The target is a GRAM domain-containing protein from Archaea.

Target sequence: MAKEVQKDPVLGEIKGKMPLYKNGLDMSGDIILCEEGLIVRAEGNTLKVPFRYVQMLEKASDMPLGKVGVEFEAYDQMGEKHYFSFGMSEQHFKTLKKAIGK

Starting nanobody, numbered sequentially along the chain: DVQLVESGGGLVQAGGSLGLSCAASGTDFELGLFGWYRQAPGKQREMVATSDNGIPANYADSAKGRFTISRDNAKNTVYLQMNSLKPEDTAVYYCNYLDLSNRGDAKRYWGQGTQVTVSS

The two are predicted to dock like this:
């Protein structure tokens, strides 16, 4: 039997889930990487963000345990801009950077 | 050079219908986020509806079930069909284009607006 592929109705096939951290160690949300974009769950918000809508994804600091501080800025589909600051593993940051195309 | 030209505004009776058009030039029409916004006298400009190719349209609560945003990519034109109009819908309606083609350098463009007046 074929394995069912998990999909978001807007952003397509789910490729992976990347935990987000606050204060270096505390899990505070996640980013779900999809075929056509990201589902960002941070600071009490859930945003569905096509890759084109991402304005900034930059390393801002080093953090303990192989993590990096990240600044993220994107528009939502209603045209409103959102800013998030979070930690993530350096490996996930590089994967995310590649998926967005920078 | 981005230009957005709204048309179709006018005076209409409550309960009536009106269709707005926004002719866009100088845009990456198939990749842009387009929207209709409105501003009534003494109020802040508010989003009414947004459209991007391949993504479901988004509507303000005040517009759901009554207004429909659509687009014609061949004509580079965005439409707003307004049904069941109420006096509260009276406003200047603006077309908006959010140019996301240059990551980190997004730019927002506005048309000059078209007046919609709904009489009771």
């Amino acid at each position: 039997m074929a394995k069912e592929v998990q999909k978001d109705p807007v952003l397509g096939e789910i490729k992976g889930k990347m935990p987000l951290y606050k204060n270096g160690l505390d899990m505070s949300g996640d980013i779900i990487l999809c075929e056509e974009g990201l589902i960002v769950r941070a600071e009490g918000n859930t945003l569905k963000v096509p890759f084109r809508y991402v304005q900034m994804l930059e390393k801002a600091s080093d953090m303990p345990l192989g993590k990096v501080g990240v600044e993220f800025e994107a528009y939502d589909q209603m045209g409103e801009k959102h800013y998030f600051s979070f930690g993530m593993s350096e490996q996930h940051f590089k994967t995310l950077k590649k998926a967005i195309g920078k | 050079d981005v230009q957005l030209v709204e048309s179709g505004g006018g005076l209409v009776q409550a309960g009536g219908s009106l269709g707005l058009s926004c002719a866009a030039s100088g845009t990456d029409f198939e990749l842009g986020l387009f929207g209709w916004y409105r501003q009534a006298p003494g109020k802040q400009r508010e989003m009414v509806a947004t459209s991007d190719n391949g993504i479901p349209a988004n509507y303000a609560d005040s517009a759901k079930g009554r207004f429909t945003i659509s687009r014609d990519n061949a004509k580079n034109t965005v439409y707003l069909q307004m049904n069941s109009l109420k006096p509260e819908d009276t406003a200047v309606y603006y077309c908006n284009y959010l140019d996301l083609s240059n990551r980190g350098d997004a730019k927002r463009y506005w048309g000059q607006g078209t007046q919609v007046t709904v009489s009771s």

All structures here are predictions, and every binding outcome was computed from their interfaces rather than measured.

The first round made the edit T50->W in CDR2, where the threonine hydrogen-bonded to the backbone of target Q77 and lay against M78. The edit was predicted to be neutral, and the starting design remained the parent. Tryptophan covered target Q77, M78 and G79, but that hydrogen bond was lost, as were two from CDR3 to target Q55, perhaps offsetting the added surface.

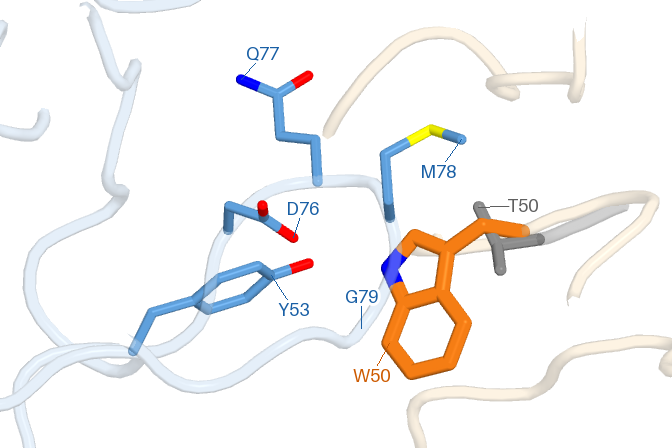
T50->W near target Q77, M78 and G79, with the old side chain gray, the new one orange and target residues blue. Throughout, dashed lines are the polar contacts of just the one model drawn; only those that persist from model to model count as bonds in the text.

L98->F changed a CDR3 leucine that rested on target Y75. The predicted effect was strongly negative. The ring kept Y75 and reached target G79, but binder T50 and N58 lost contact with target M78, and binder I55 with target Q77. The extra bulk may have pushed CDR2 away from that loop.

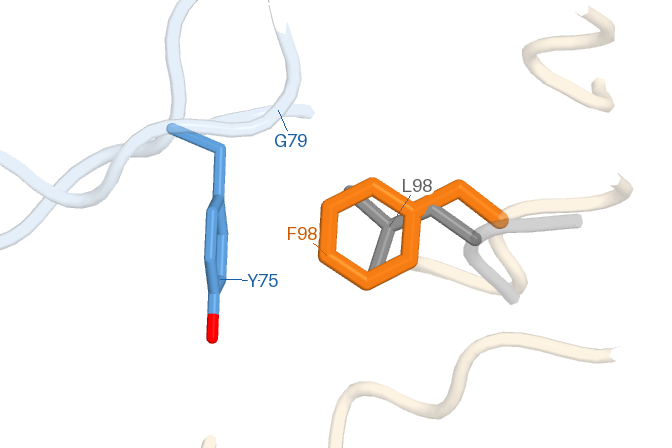
L98->F beside target Y75 and G79.

Next came I55->F, at a CDR2 position touching target V10, P50 and Q77. This was expected to enhance affinity, and the variant became the parent. Phenylalanine lay against target E36 and P50, suggesting that a broad, flat side chain suited this largely nonpolar patch.

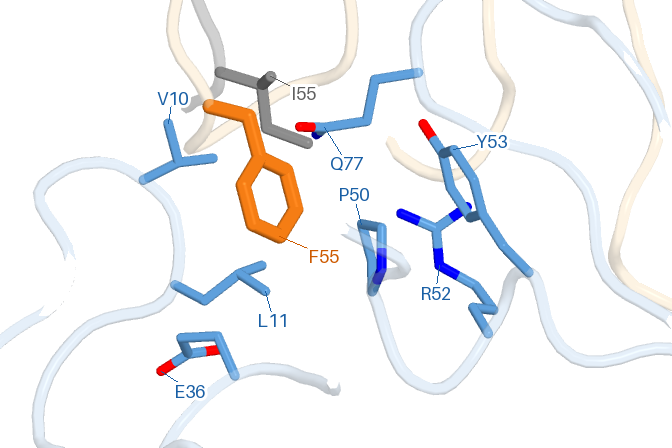
I55->F among target V10, E36, P50 and Q77.

L100->F replaced a CDR3 leucine in contact with target Y53 and Y75. It was predicted to be beneficial and was carried forward. The ring kept both tyrosines and added target R52, although binder R103 lost its hydrogen bonds to the backbone of target F51 and V54. Aromatic rings pair well with tyrosine and arginine, which may explain the net gain.

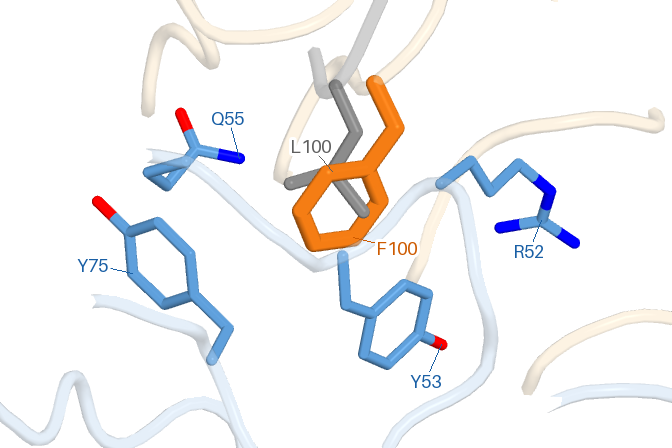
L100->F with target R52, Y53 and Y75.

L31->T/D52->S/G104->K altered all three CDRs. The backbone of L31 had hydrogen-bonded to target R52, D52 had formed a salt bridge with that arginine and a hydrogen bond with target Y53, and G104 had only grazed target V54 and Q55. The combination was predicted to be harmless, and the parent was unchanged. T31 rested against target R52, while S52 and K104 made only faint contact. The salt bridge thus appeared dispensable, unless the accompanying edits compensated for it.

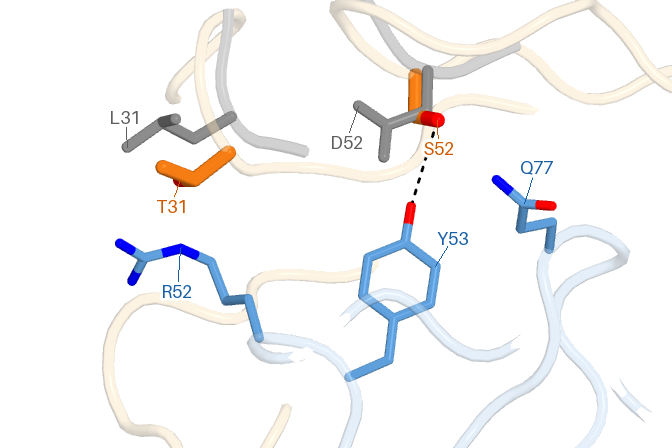
D52->S and L31->T near target R52, Y53 and Q77.

D105->H changed a CDR3 residue whose backbone hydrogen-bonded to target Q55. The predicted effect was neutral, and the edit was not kept. Histidine made the same bond, as is reasonable for an interaction that uses only the binder's main chain.

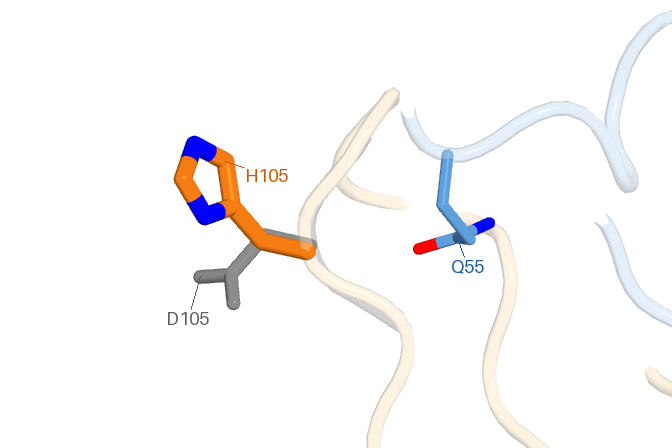
D105->H beside target Q55.

D52->L removed the CDR2 carboxylate that engaged target R52 and Y53. It was expected to reduce affinity sharply. Leucine lay against Y53 without either polar interaction, and the backbone hydrogen bonds from binder L31 to target R52 and from binder D105 to target Q55 also disappeared. Since serine had been tolerated, albeit alongside other edits, greasy bulk seemed a likelier cause than lost charge alone.

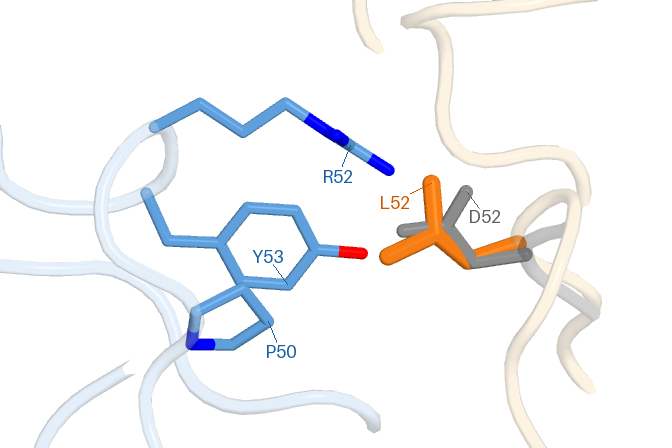
D52->L with target P50, R52 and Y53.

The following round combined F55->D/L98->R/R103->F. F55 now touched target V10, P50 and Q77, L98 touched target Y75, and R103 lay along target R52 while hydrogen-bonding to the backbone of I100. The set was predicted to be highly deleterious, and no reliable binding arrangement emerged. Putting charges at two nonpolar contacts while removing a hydrogen-bond donor could account for this, but no edit could be blamed individually.

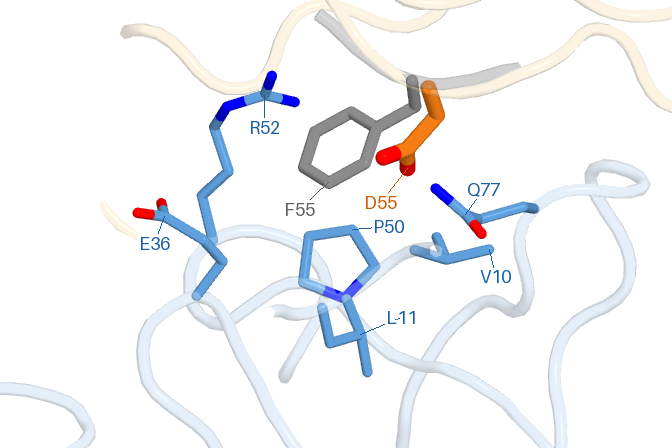
F55->D laid onto the parent's pose, near target V10, E36, P50 and Q77.

D52->I again replaced the aspartate that paired with target R52 and Y53. The predicted effect was strongly negative. Isoleucine contacted target Y53 and Q77, and binder F100 lost its contact with target R52. As with leucine, a bulky hydrocarbon appeared poorly matched to this polar spot.

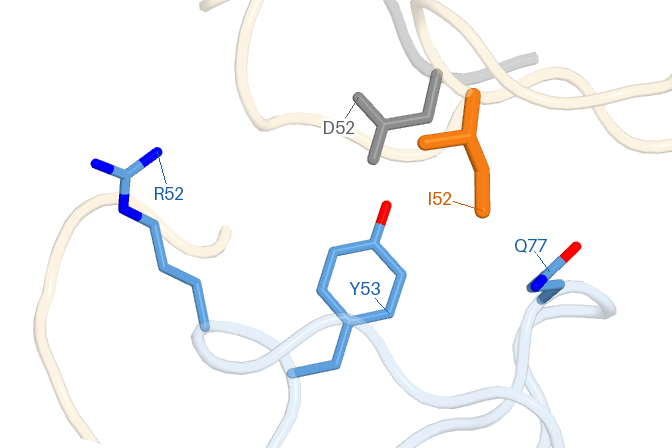
D52->I among target R52, Y53 and Q77.

L33->S/D52->R/R108->K changed the CDR1 leucine resting on target Y53, the aspartate facing target R52 and Y53, and a CDR3 arginine bonded to the backbone of target G79. Together they were predicted to be very harmful, and the complex could not be modelled with confidence. Repulsion between the new arginine and target R52 was plausible, though the other edits may have contributed.

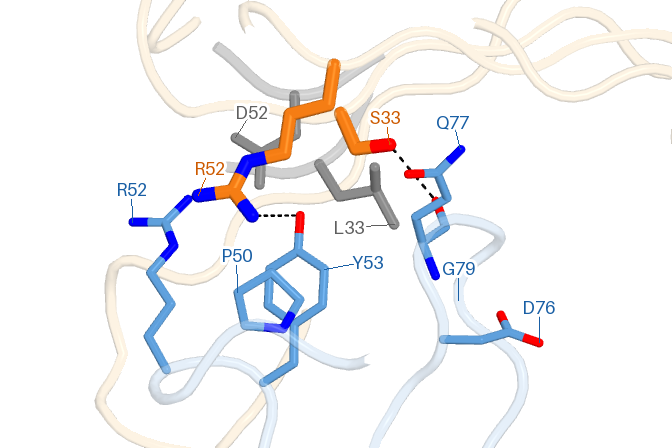
D52->R and L33->S near target R52, Y53 and Q77.

N58->L replaced a CDR2 asparagine that hydrogen-bonded to the backbone of target Q77 and touched Q77 and M78. Predicted affinity was about the same, so the parent stood. Leucine retained only the contact with Q77, while binder framework residue Y37 gained a hydrogen bond to the backbone of target M78, possibly balancing the loss.

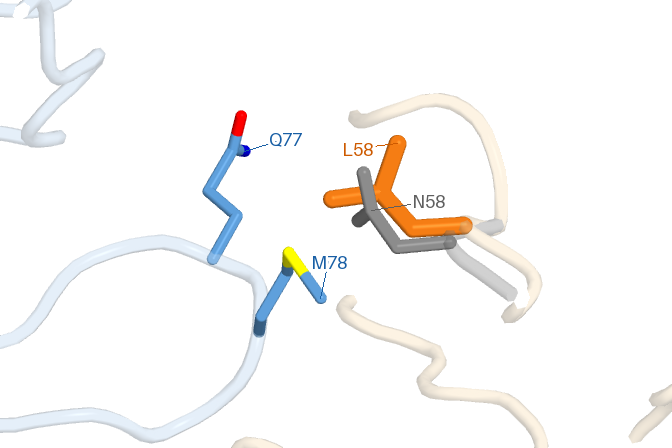
N58->L beside target Q77 and M78.

Its CDR2 neighbor, which only brushed target M78, was changed by Y59->Q. This was predicted to be neutral and was not retained. Glutamine made no lasting contact with the target, consistent with a peripheral position.

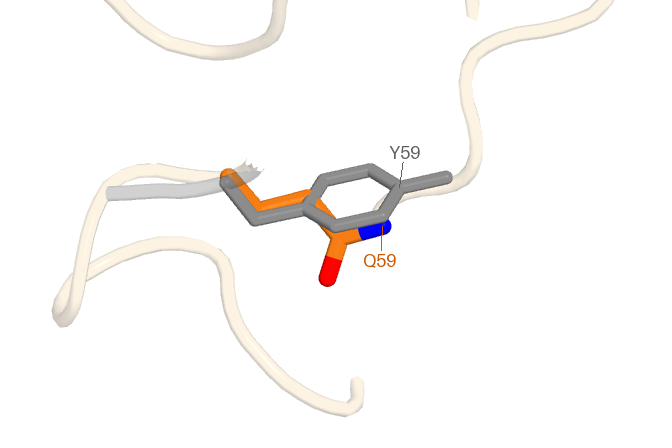
Y59->Q, with no target residue near enough to be drawn.

P56->G removed a CDR2 proline that leaned on target V10. The predicted effect was negligible, and proline stayed. Glycine gave up the contact, while binder L31 settled against target R52. The proline's contribution was probably small.

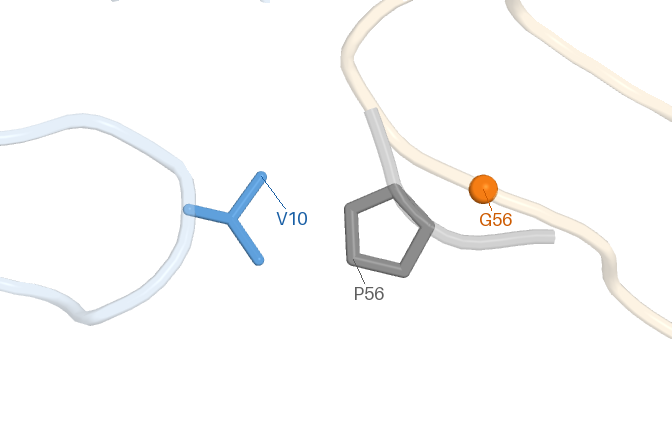
P56->G next to target V10.

R108->M replaced the CDR3 arginine that hydrogen-bonded to the backbone of target G79. It was predicted to be harmless, leaving the parent in place. Methionine only skimmed target Y75 and G79, but binder L33 reached target Q77 and binder Y37 bonded to the backbone of target M78. The arginine's bond therefore seemed replaceable.

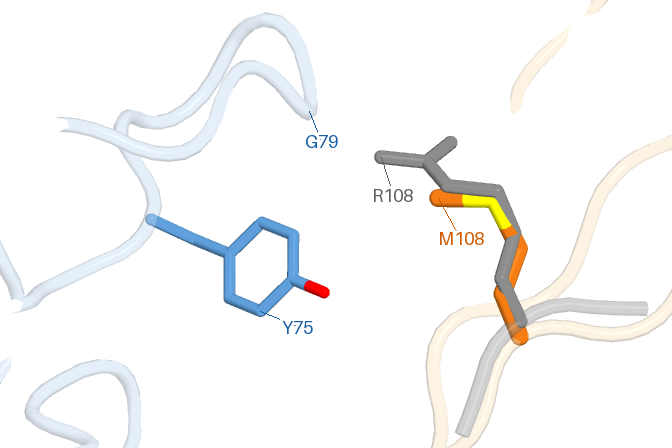
R108->M near target Y75 and G79.

D28->I/L98->I/D105->H combined edits at a CDR1 residue with no steady target contact, the leucine on target Y75 and the aspartate whose backbone bonded to target Q55. The set was predicted to be helpful and became the parent. I28 remained off the interface, H105 kept the backbone bond, I98 touched target Y75 and G79, and binder L33 gained target Q77. Isoleucine may have fitted where phenylalanine was too large, but only the histidine had been tested alone, with no predicted effect, so the gain could not be assigned to one edit.

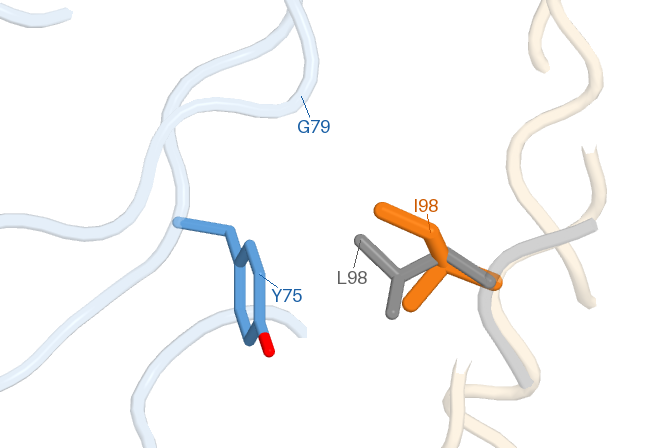
L98->I with target Y75 and G79.

N58->Y revisited the asparagine that bonded to the backbone of target Q77 and contacted M78. The predicted effect was neutral, and the edit was dropped. Tyrosine touched both residues and also hydrogen-bonded to Q77, apparently an even exchange.

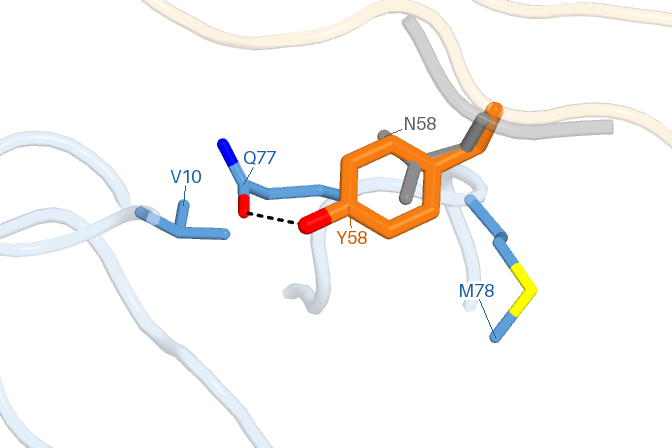
N58->Y near target V10, Q77 and M78.

H105->Q changed the newly adopted histidine, whose backbone bonded to target Q55. Affinity was expected to stay about level, and histidine was kept. Glutamine preserved the bond, again suggesting that the side chain mattered little.

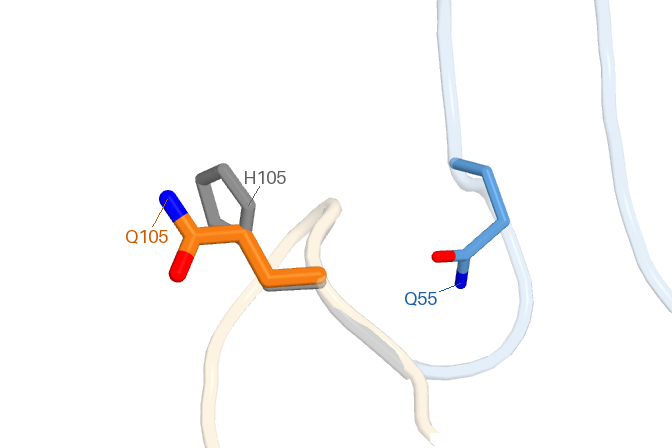
H105->Q beside target Q55.

D52->E lengthened the aspartate, which in this parent hydrogen-bonded to target Y53 but no longer bridged to R52. The edit was predicted to be deleterious, though less so than leucine or isoleucine had been. Glutamate kept the hydrogen bond and also pressed against Y53. The contacts did not explain the loss, but the result fitted a preference for a short side chain.

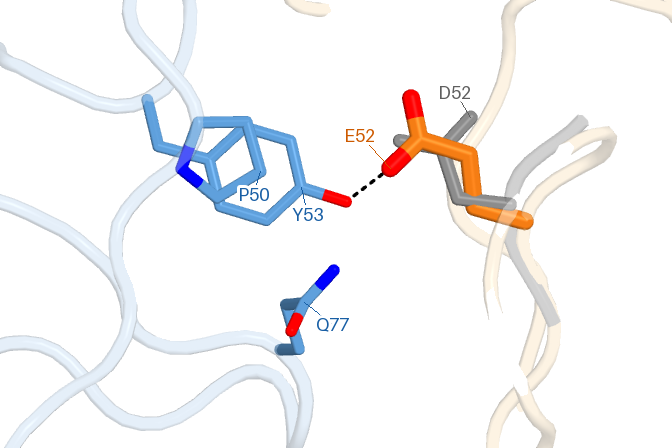
D52->E among target P50, Y53 and Q77.

N58->T placed a smaller polar residue at the position contacting target Q77 and M78. It was predicted to be neutral and was not adopted. Threonine kept the hydrogen bond to the Q77 backbone, which may have sufficed, although it lost M78, binder L33 lost target Q77 and binder F55 lost target V10.

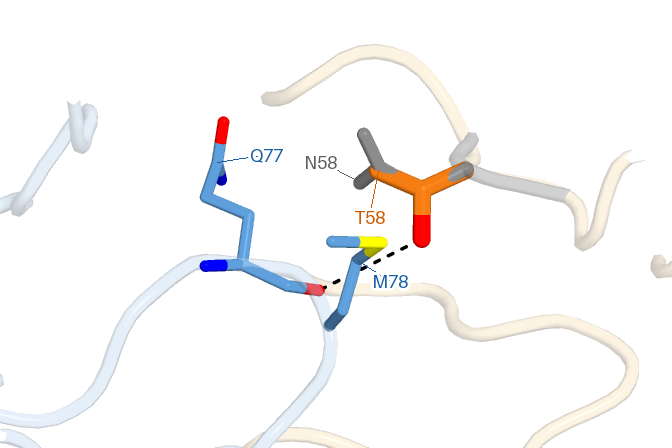
N58->T beside target Q77 and M78.

The best design overall carried D28->I/I55->F/L98->I/L100->F/D105->H. Its interface was modelled with confidence, and its predicted binding was far better than that of the starting nanobody.

Final sequence: DVQLVESGGGLVQAGGSLGLSCAASGTIFELGLFGWYRQAPGKQREMVATSDNGFPANYADSAKGRFTISRDNAKNTVYLQMNSLKPEDTAVYYCNYIDFSNRGHAKRYWGQGTQVTVSS

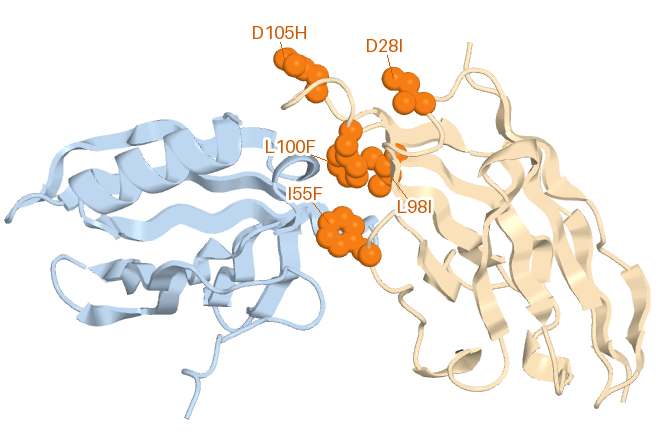
The final complex, with the target pale blue, the binder pale orange and the side chains that differ from the start as orange spheres.

Against this target, the predictions favor aromatic rings at two binder positions: F55 over target V10, E36, P50 and Q77, and F100 against target R52, Y53 and Y75. They favor an aliphatic residue such as isoleucine or leucine at binder position 98, on target Y75, and a short polar residue at position 52, with aspartate hydrogen-bonding to target Y53.

Around this core, the modelled interface uses binder L33 on target Y53 and Q77, M47 and T50 along the target's Q77–M78 loop, R103 bonded to the backbone of target I100, and the main chain of binder residues 105 and 106 bonded to target Q55. Binder positions 50, 56, 58, 59, 105 and 108 tolerated the replacements tried, without predicted gain. The predictions argue against phenylalanine at binder position 98 and against greasy or longer side chains at 52. Less certainly, because these appeared only in combinations, they also disfavor arginine at 52 and charges at the nonpolar contacts 55 and 98.